The target is a PadR family transcriptional regulator from Propionibacteriaceae.

Target sequence: MAPNIWPADWQRGILDLCVMRLLSDGPTYGYELASRLTDAGLGEVKGGTLYPLLKRLESAEEVDIEWRPGESGPGRKFYKLNERGHARLRELSEAWERFSSTITRIVNAEQQRTPA

Starting minibinder sequence: MTREEFLRLISEAFRSFRRRSGGGDLTEDALDEFFEEADDLSEGLSDKDWWDAFDELDYLLEEAARRRS

Backbone model:
């Protein structure tokens, strides 16, 4: 219900990493992916935000596409992280670990001072 | 609104964006604006129906591209 308590720019800057990480678990489709991001605590991730992100991954050849027939619908577009996508995910994950650790140390160093 | 009505609306909106882009390649910025409008147009539509409509549009566009090659 409530909007995210962090700046939107922070989330926008790392959403690609989050999506690629979830895709690394196996093939999935857009509706399920959006639901998983919301359940993980990122708030409502709109289709208009997620769909163009997935198109970018496809254009960068970091995912493979598989159309599967739906049980009662027109079919569903499944995305699977390919070898290039997995390599990119590893690079981004390592960079994020170092970046986030650095920021946390800076912020917490001031809070760990003993009050006078 | 229904999924069918939404699909019709986004199909018309997509055609309009293509015309404004000169009928050729769409920039990533134009596509981002189109998808943001699609979210605005989807008032009352479930997330599932949103994705079903866009998957169908995507399929139709891929079909059209294959037939032209």
């Amino acid at each position: 219900m409530a909007p995210n308590i962090w700046p939107a720019d922070w989330q926008r800057g790392i959403l690609d990493l989050c999506v690629m990480r979830l895709l690394s678990d196996g093939p999935t489709y857009g509706y399920e992916l959006a639901s998983r991001l919301t359940d993980a605590g990122l708030g409502e991730v709109k289709g208009g935000t997620l769909y163009p992100l997935l198109k970018r991954l496809e254009s960068a050849e970091e995912v493979d596409i598989e159309w599967r027939p739906g049980e009662s619908g027109p079919g569903r577009k499944f995305y699977k992280l390919n070898e290039r996508g997995h390599a990119r995910l590893r690079e981004l994950s390592e960079a994020w670990e170092r970046f986030s650790s650095t920021i946390t140390r800076i912020v917490n160093a001031e809070q760990q001072r003993t009050p006078a | 609104m229904t999924r069918e009505e939404f699909l019709r609306l986004i199909s018309e909106a997509f055609r309009s964006f293509r015309r404004r882009s000169g009928g050729g390649d769409l920039t990533e910025d134009a596509l981002d604006e189109f998808f943001e409008e699609a979210d605005d147009l989807s008032e009352g539509l479930s997330d599932k129906d949103w994705w079903d409509a866009f998957d169908e549009l995507d399929y139709l566009l891929e079909e059209a591209a294959r037939r032209r090659s």

All structures here are computed, and every effect on binding is a prediction drawn from them rather than a measurement.

The first trial combines D52E and F54Q in the binder's third helix, and the predicted consequence for complex formation is no real difference. Position 52 only grazes the target with either acid. The glutamine keeps the phenylalanine's contact with target Y51, reaches target K77 and hydrogen bonds to target Y79, but binder D55 loses its bond to the K77 backbone. Gains and losses may simply cancel, and the starting design remains the current lead.

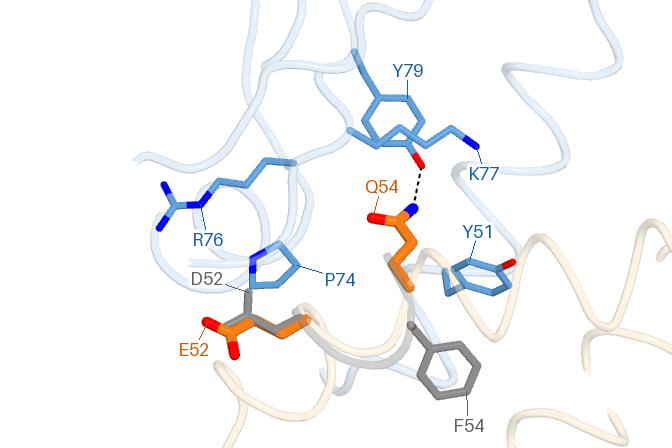
Binder replacements F54Q and D52E beside target Y51, P74, R76, K77 and Y79, with old side chains in gray, new ones in orange and target residues in blue. These views use one predicted model apiece and draw its polar contacts as dashes; the discussion ignores those that don't recur across predictions.

Given D55Y and Y59W, the model would expect diminished binding. Binder D55 lies against target W67 and hydrogen bonds to the backbone of K77, both in strands. Tyrosine touches more of the target, adding Y29 and R76, but gives up that bond, while tryptophan at 59 fails to keep the old tyrosine's hold on W67. Either loss could be responsible, and neither replacement is kept.

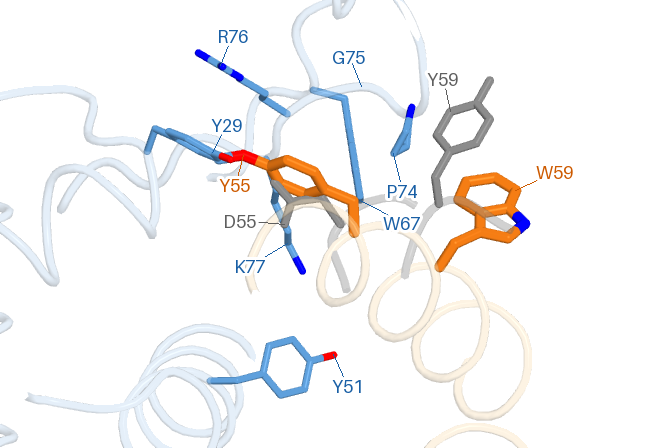
D55Y and Y59W with target Y29, W67, R76 and K77.

According to the prediction, D47N makes the binder no better or worse at holding the target. The aspartate, in the third helix, rests on target Y31 with its charge close to target E44. Asparagine keeps the ring contact and removes the like-charge pairing, so that repulsion apparently costs little. The aspartate stays.

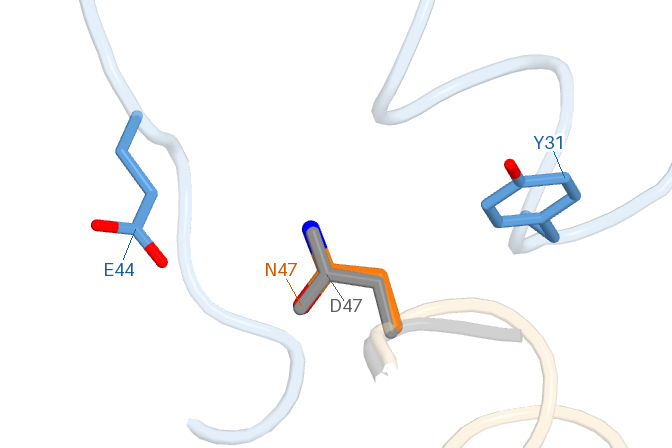
D47N beside target Y31 and E44.

The binder is next modified through D58Q, and its predicted affinity falls. Binder D58, also in the third helix, forms salt bridges with target K55 and K77 and a hydrogen bond to target Y51. Glutamine still hydrogen bonds to Y51 and K77, but a neutral amide cannot make salt bridges, and binder D55 loses its backbone bond to K77 as well. The two lysines seem to want a negative charge between them, and D58 is retained.

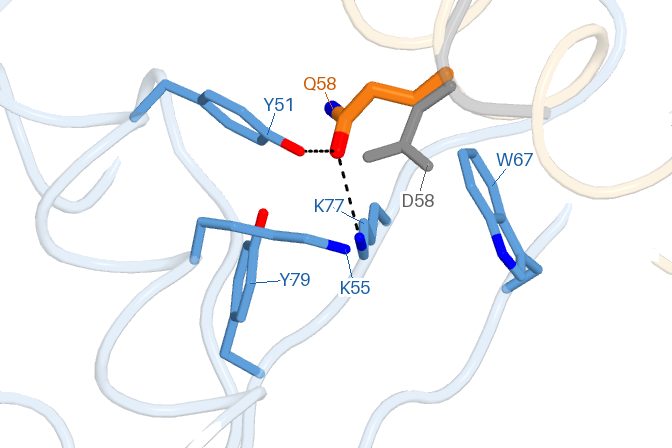
D58Q among target Y51, K55, W67 and K77.

For G24N with D32E, the computed affinity comes out essentially flat. Position 24 sits in a binder loop and makes no lasting contact either way. In the second helix, D32 only brushes target P52 and R56, whereas the longer glutamate forms a salt bridge with target R12. That new ion pair brings no evident benefit, and the current lead stands.

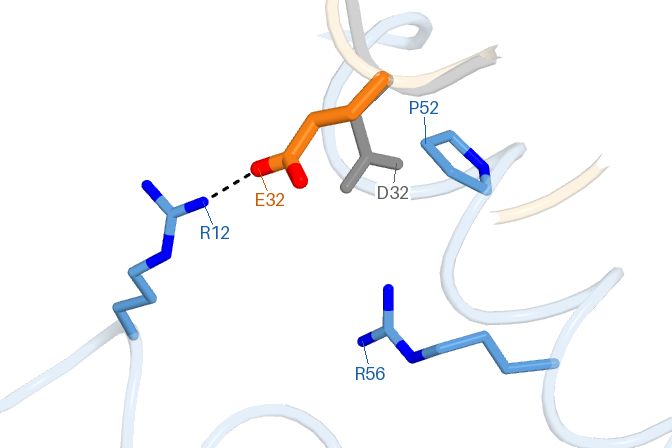
D32E with target R12, P52 and R56.

Two changes are made to the third helix, F54W and E62Q, and the predicted outcome for binding is little or no change. Tryptophan leans on target Y51 just as phenylalanine does. Binder E62 has a hydrogen bond to target W67 and a salt bridge with K77, but also lies near target E58. Glutamine gives up the attractions and the repulsion together, which may explain the even result. The pair is not carried forward.

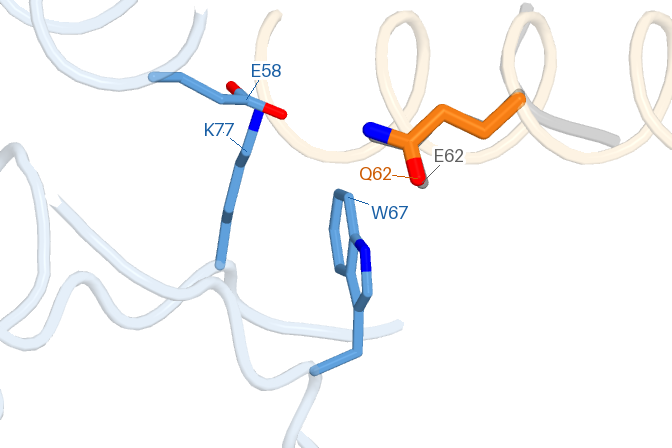
E62Q near target E58, W67 and K77.

With W50S and D55E, the predicted consequence for the complex is a loss. Binder W50 covers target G47, G48 and Y51, where the glycines let a flat ring come close to the helix backbone, and serine is too small to reach. Glutamate at 55 keeps the bond to the K77 backbone and adds a salt bridge with target R76, but leaves W67. Losing the tryptophan is a plausible cause, though this trial cannot separate the two. Both are dropped.

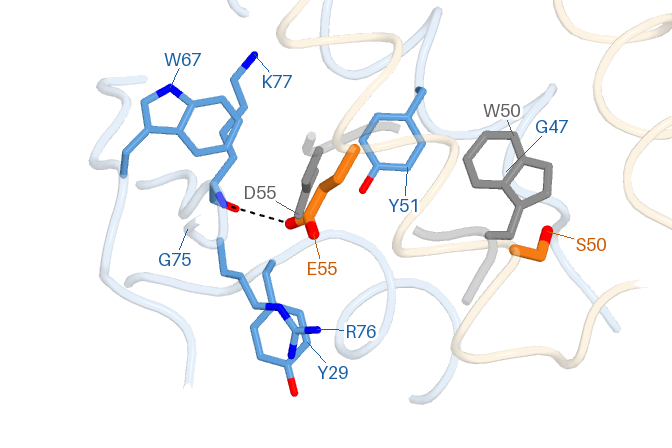
D55E and W50S with target G47, Y51, W67, R76 and K77.

Given D58S, the model would expect weaker binding. Serine manages hydrogen bonds to target Y51 and K77, but the aspartate's salt bridges and packing are gone, and binder D55 slips from W67 and the K77 backbone. A short neutral side chain thus fails much as the longer one does, which strengthens the case that charge matters here. The current lead keeps D58.

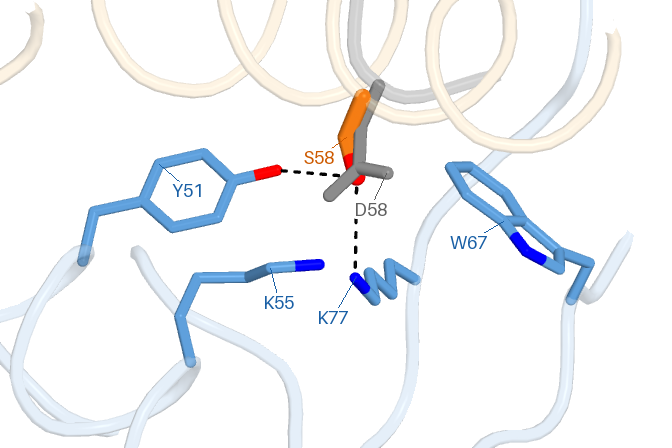
D58S among target Y51, K55, W67 and K77.

According to the prediction, E56P leaves the binder worse at holding the target. The glutamate rests against P74 in a target loop, and with proline the complex cannot be placed reliably, so there are no new contacts to read. Proline lacks a backbone amide hydrogen and tends to kink helices, so it may distort the third helix, which bears most of the interface. It is not adopted.

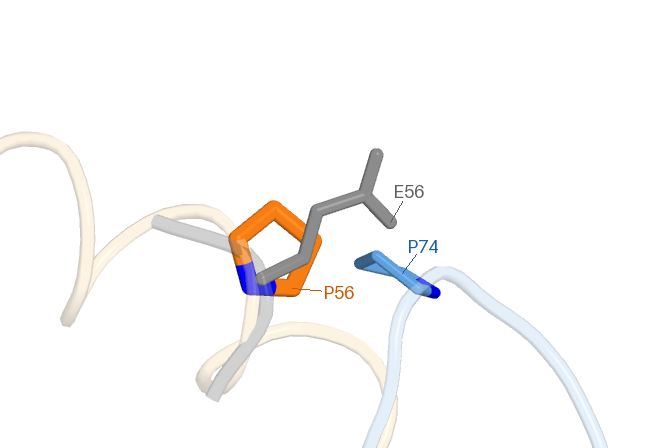
E56P beside target P74.

The binder is modified through F35H and D47Y, and its computed affinity drops. F35, in the second helix, lies across target G48, Y51 and P52. The smaller, more polar histidine holds only G48, and binder D39 loses its contact with target K46. Tyrosine at 47 keeps target Y31, adds A34 and G47, and hydrogen bonds to the backbone of V45 and G47. Those additions may be outweighed by the poorer fit at 35, but neither replacement is tested alone, and both are set aside.

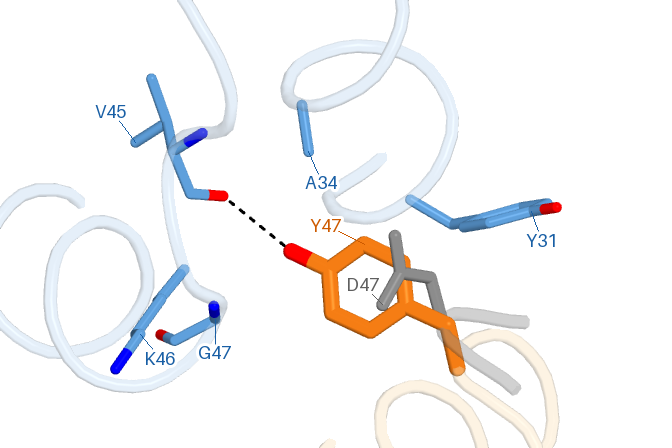
D47Y with target Y31, A34, V45 and G47.

For F35H with D58V, predicted affinity is down. No dependable pose emerges, so the explanation has to come from the old contacts. The pair removes both the phenyl ring lying on target G48, Y51 and P52 and the carboxylate between target K55 and K77. The result fits the earlier trials at these positions without showing which matters more, and the current lead is unchanged.

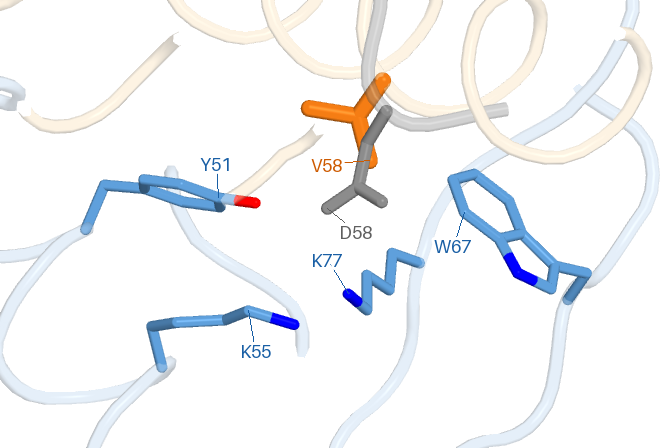
D58V with target Y51, K55, W67 and K77.

Two changes are made to the binder, K48E and Y59R, and the predicted outcome is an improvement. K48, near the start of the third helix, rests on target Y31 but puts a positive charge close to target R76. Glutamate keeps the ring contact and turns that repulsion into a salt bridge. Arginine at 59 lies against target W67, as the tyrosine does. The charge reversal is the more obvious explanation, although the arginine may contribute. This design becomes the current lead.

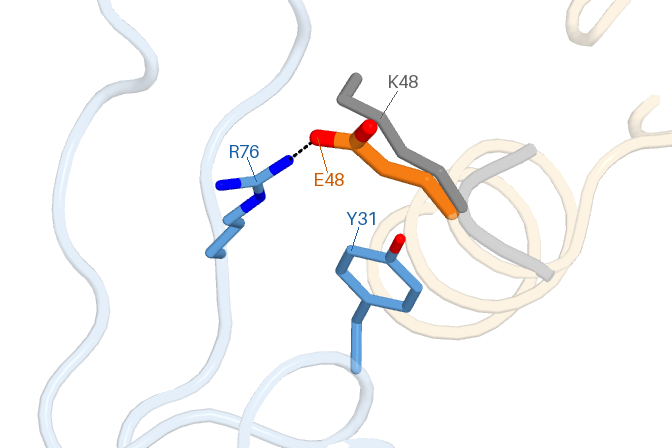
K48E beside target Y31 and R76.

The predicted consequence of W51I for complex formation is a large loss. Binder W51 nestles among target G30, Y31, G47, L50, Y51 and L54, a largely nonpolar site formed by helices. With isoleucine, the model finds no convincing way to seat the binder. Being hydrophobic is apparently not enough, and the site probably needs the breadth of the indole ring. W51 stays.

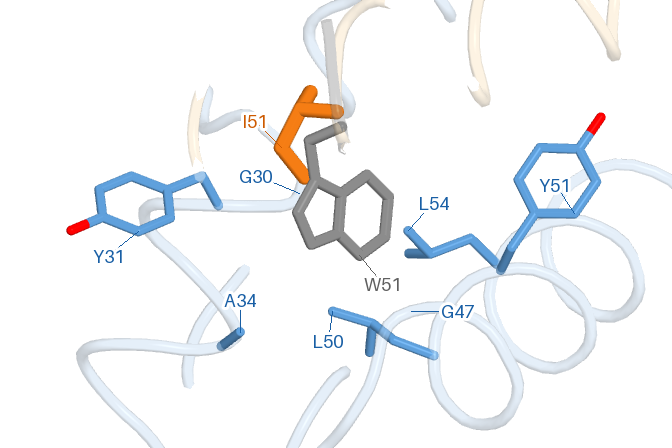
W51I among target G30, Y31, A34, G47, L50, Y51 and L54.

Given F54A, the model would expect greatly improved binding. Alanine still touches target Y51, and the binder backbone at 54 now hydrogen bonds to it. The second helix also engages more fully, with binder E28 against target R56, L31 against target K55, and D32 in a salt bridge with R56, while binder D58 leaves W67. The phenyl ring may have been propping the two proteins apart. That would fit the lack of gain in the trials with glutamine and tryptophan, both much larger than alanine. F54A joins the current lead.

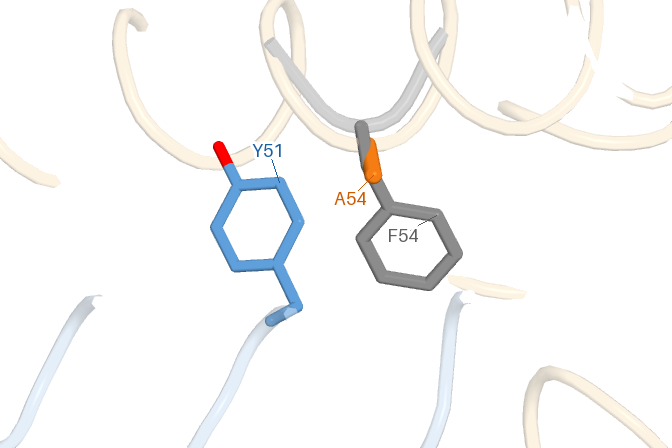
F54A beside target Y51.

According to the prediction, G24H and F35Y together make the binder better at holding the target. Histidine in the loop has no persistent target contact, and tyrosine covers target G48, Y51 and P52 just as phenylalanine does. The only other difference is that binder D58 loses its hydrogen bond to Y51. The contacts do not explain the gain, and neither replacement can be given the credit. Both enter the current lead.

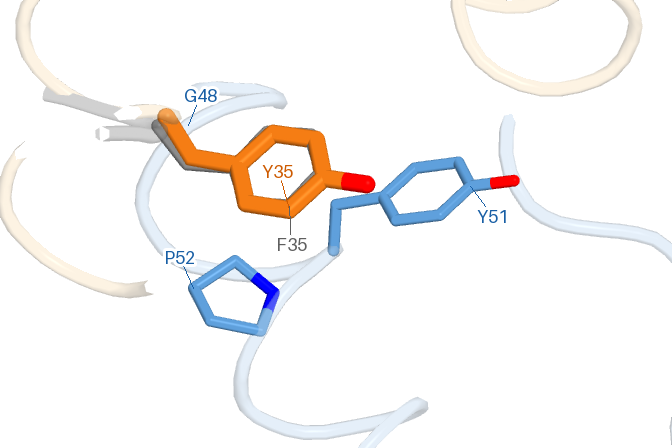
F35Y with target G48, Y51 and P52.

The binder is modified through D32E and L57F, and its predicted affinity falls. Glutamate preserves the salt bridge that D32 now makes with target R56 and adds contact with P52. Position 57, in the third helix, stays clear of the target with either residue. Nothing at the interface accounts for the decline. The larger ring might disturb the binder's own packing, but that is conjecture. Neither replacement is kept.

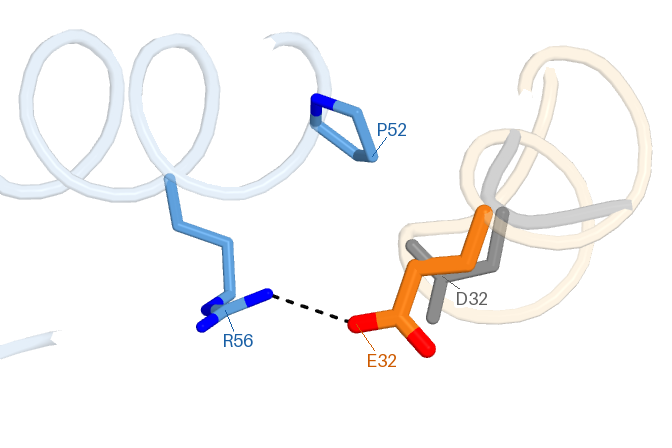
D32E near target P52 and R56.

For D55W, the computed affinity is sharply down. In the current lead, binder D55 hydrogen bonds to both target Y51 and the backbone of K77. Tryptophan still lies against W67 and K77 but makes neither bond. Binder A54 also loses its backbone bond to Y51, L31 leaves target K55, and W51 leaves target A34. The bulky ring seems to undo the close fit as well as the local hydrogen bonding, so D55 is retained.

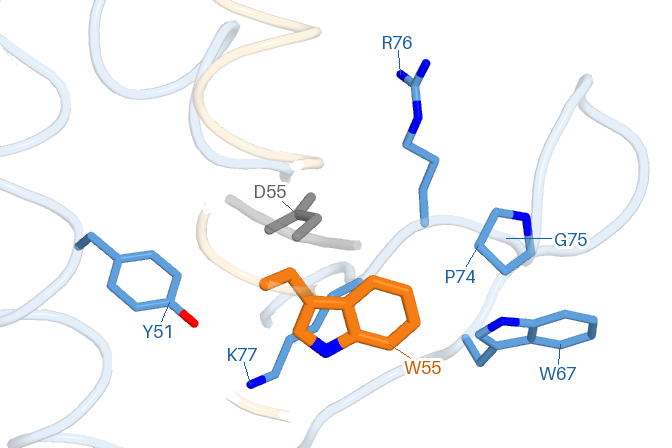
D55W with target Y51, W67, R76 and K77.

A change is made in the second helix, Y35Q, and the predicted outcome is a steep decline. The tyrosine spans target G48, Y51 and P52, whereas glutamine hardly reaches Y51. Its neighbours suffer too: binder D32 loses its salt bridge with target R56, and D39 loses both target K46 and its bond to the G48 backbone. Added contacts from binder D58 do not compensate. As the histidine trials also suggest, a large, mostly nonpolar ring here appears to hold this helix on the target. Y35 stays.

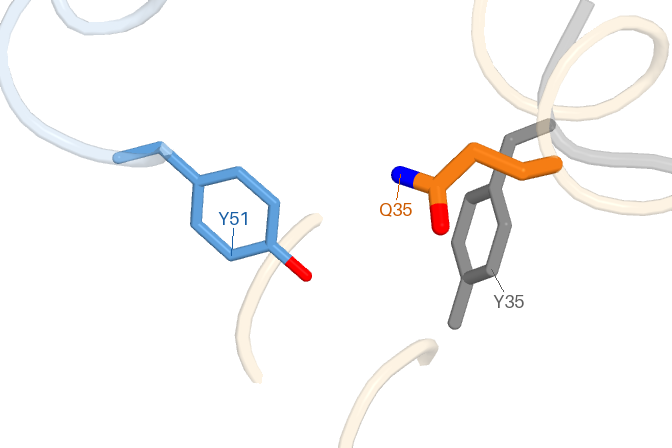
Y35Q beside target Y51, with the old binder laid onto the new pose.

With A54L and D55W, the predicted consequence for the complex is a large loss. Leucine keeps the alanine's contact and backbone bond with target Y51. Tryptophan again forfeits the aspartate's hydrogen bonds, and binder L31 and W51 again leave target K55 and A34. Since D55W is so costly alone, this says little about leucine except that it does not rescue the design. Both are dropped.

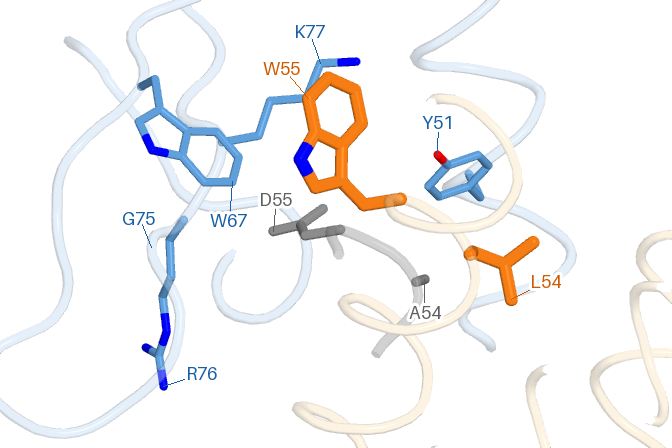
D55W and A54L with target Y51, W67, R76 and K77.

The best design of the run carries G24H, F35Y, K48E, F54A and Y59R. It is predicted to bind far better than the starting design, and its interface is modelled with confidence.

Final sequence: MTREEFLRLISEAFRSFRRRSGGHDLTEDALDEFYEEADDLSEGLSDEDWWDAADELDRLLEEAARRRS

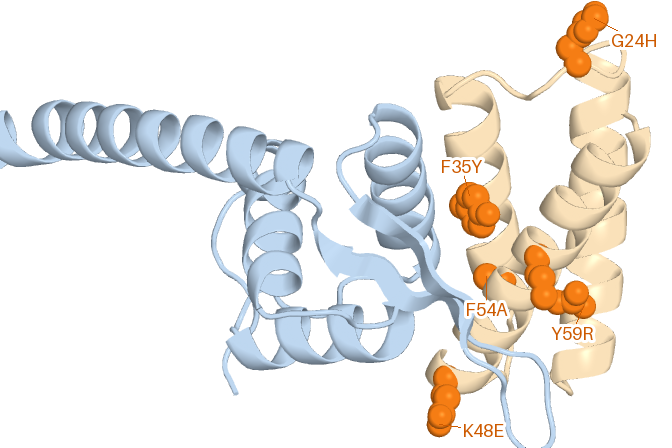
The whole final complex, with the target in pale blue, the binder in pale orange and the side chains that differ from the start as orange spheres.

The predictions favor a binder that lays aromatic rings on the target's helices around Y51. Binder position 51 needs tryptophan in the site lined by target Y31, L50 and L54, and position 35 needs tyrosine or phenylalanine over target G48, Y51 and P52. W50 probably helps by covering the target's glycines, though it is never replaced alone. Position 54 does best with alanine, which appears to let the second helix settle against target K55 and R56.

Around these rings, the predictions favor acids facing the target's basic residues: binder D58 between K55 and K77, E48 toward R76 and D32 toward R56, with the evidence firmest for D58. Binder position 55 does best as aspartate, hydrogen bonded to target Y51 and the K77 backbone. H24 and R59 belong to improved designs, but their separate contributions are unknown.

The things to avoid are smaller or more polar substitutes for the rings at binder 35 and 51, a large ring at 54 or 55, a neutral residue at 58, proline at 56 and, probably, a positive charge facing target R76. In these models, extra contacts do not by themselves improve binding, and the largest predicted gain comes from making a side chain smaller.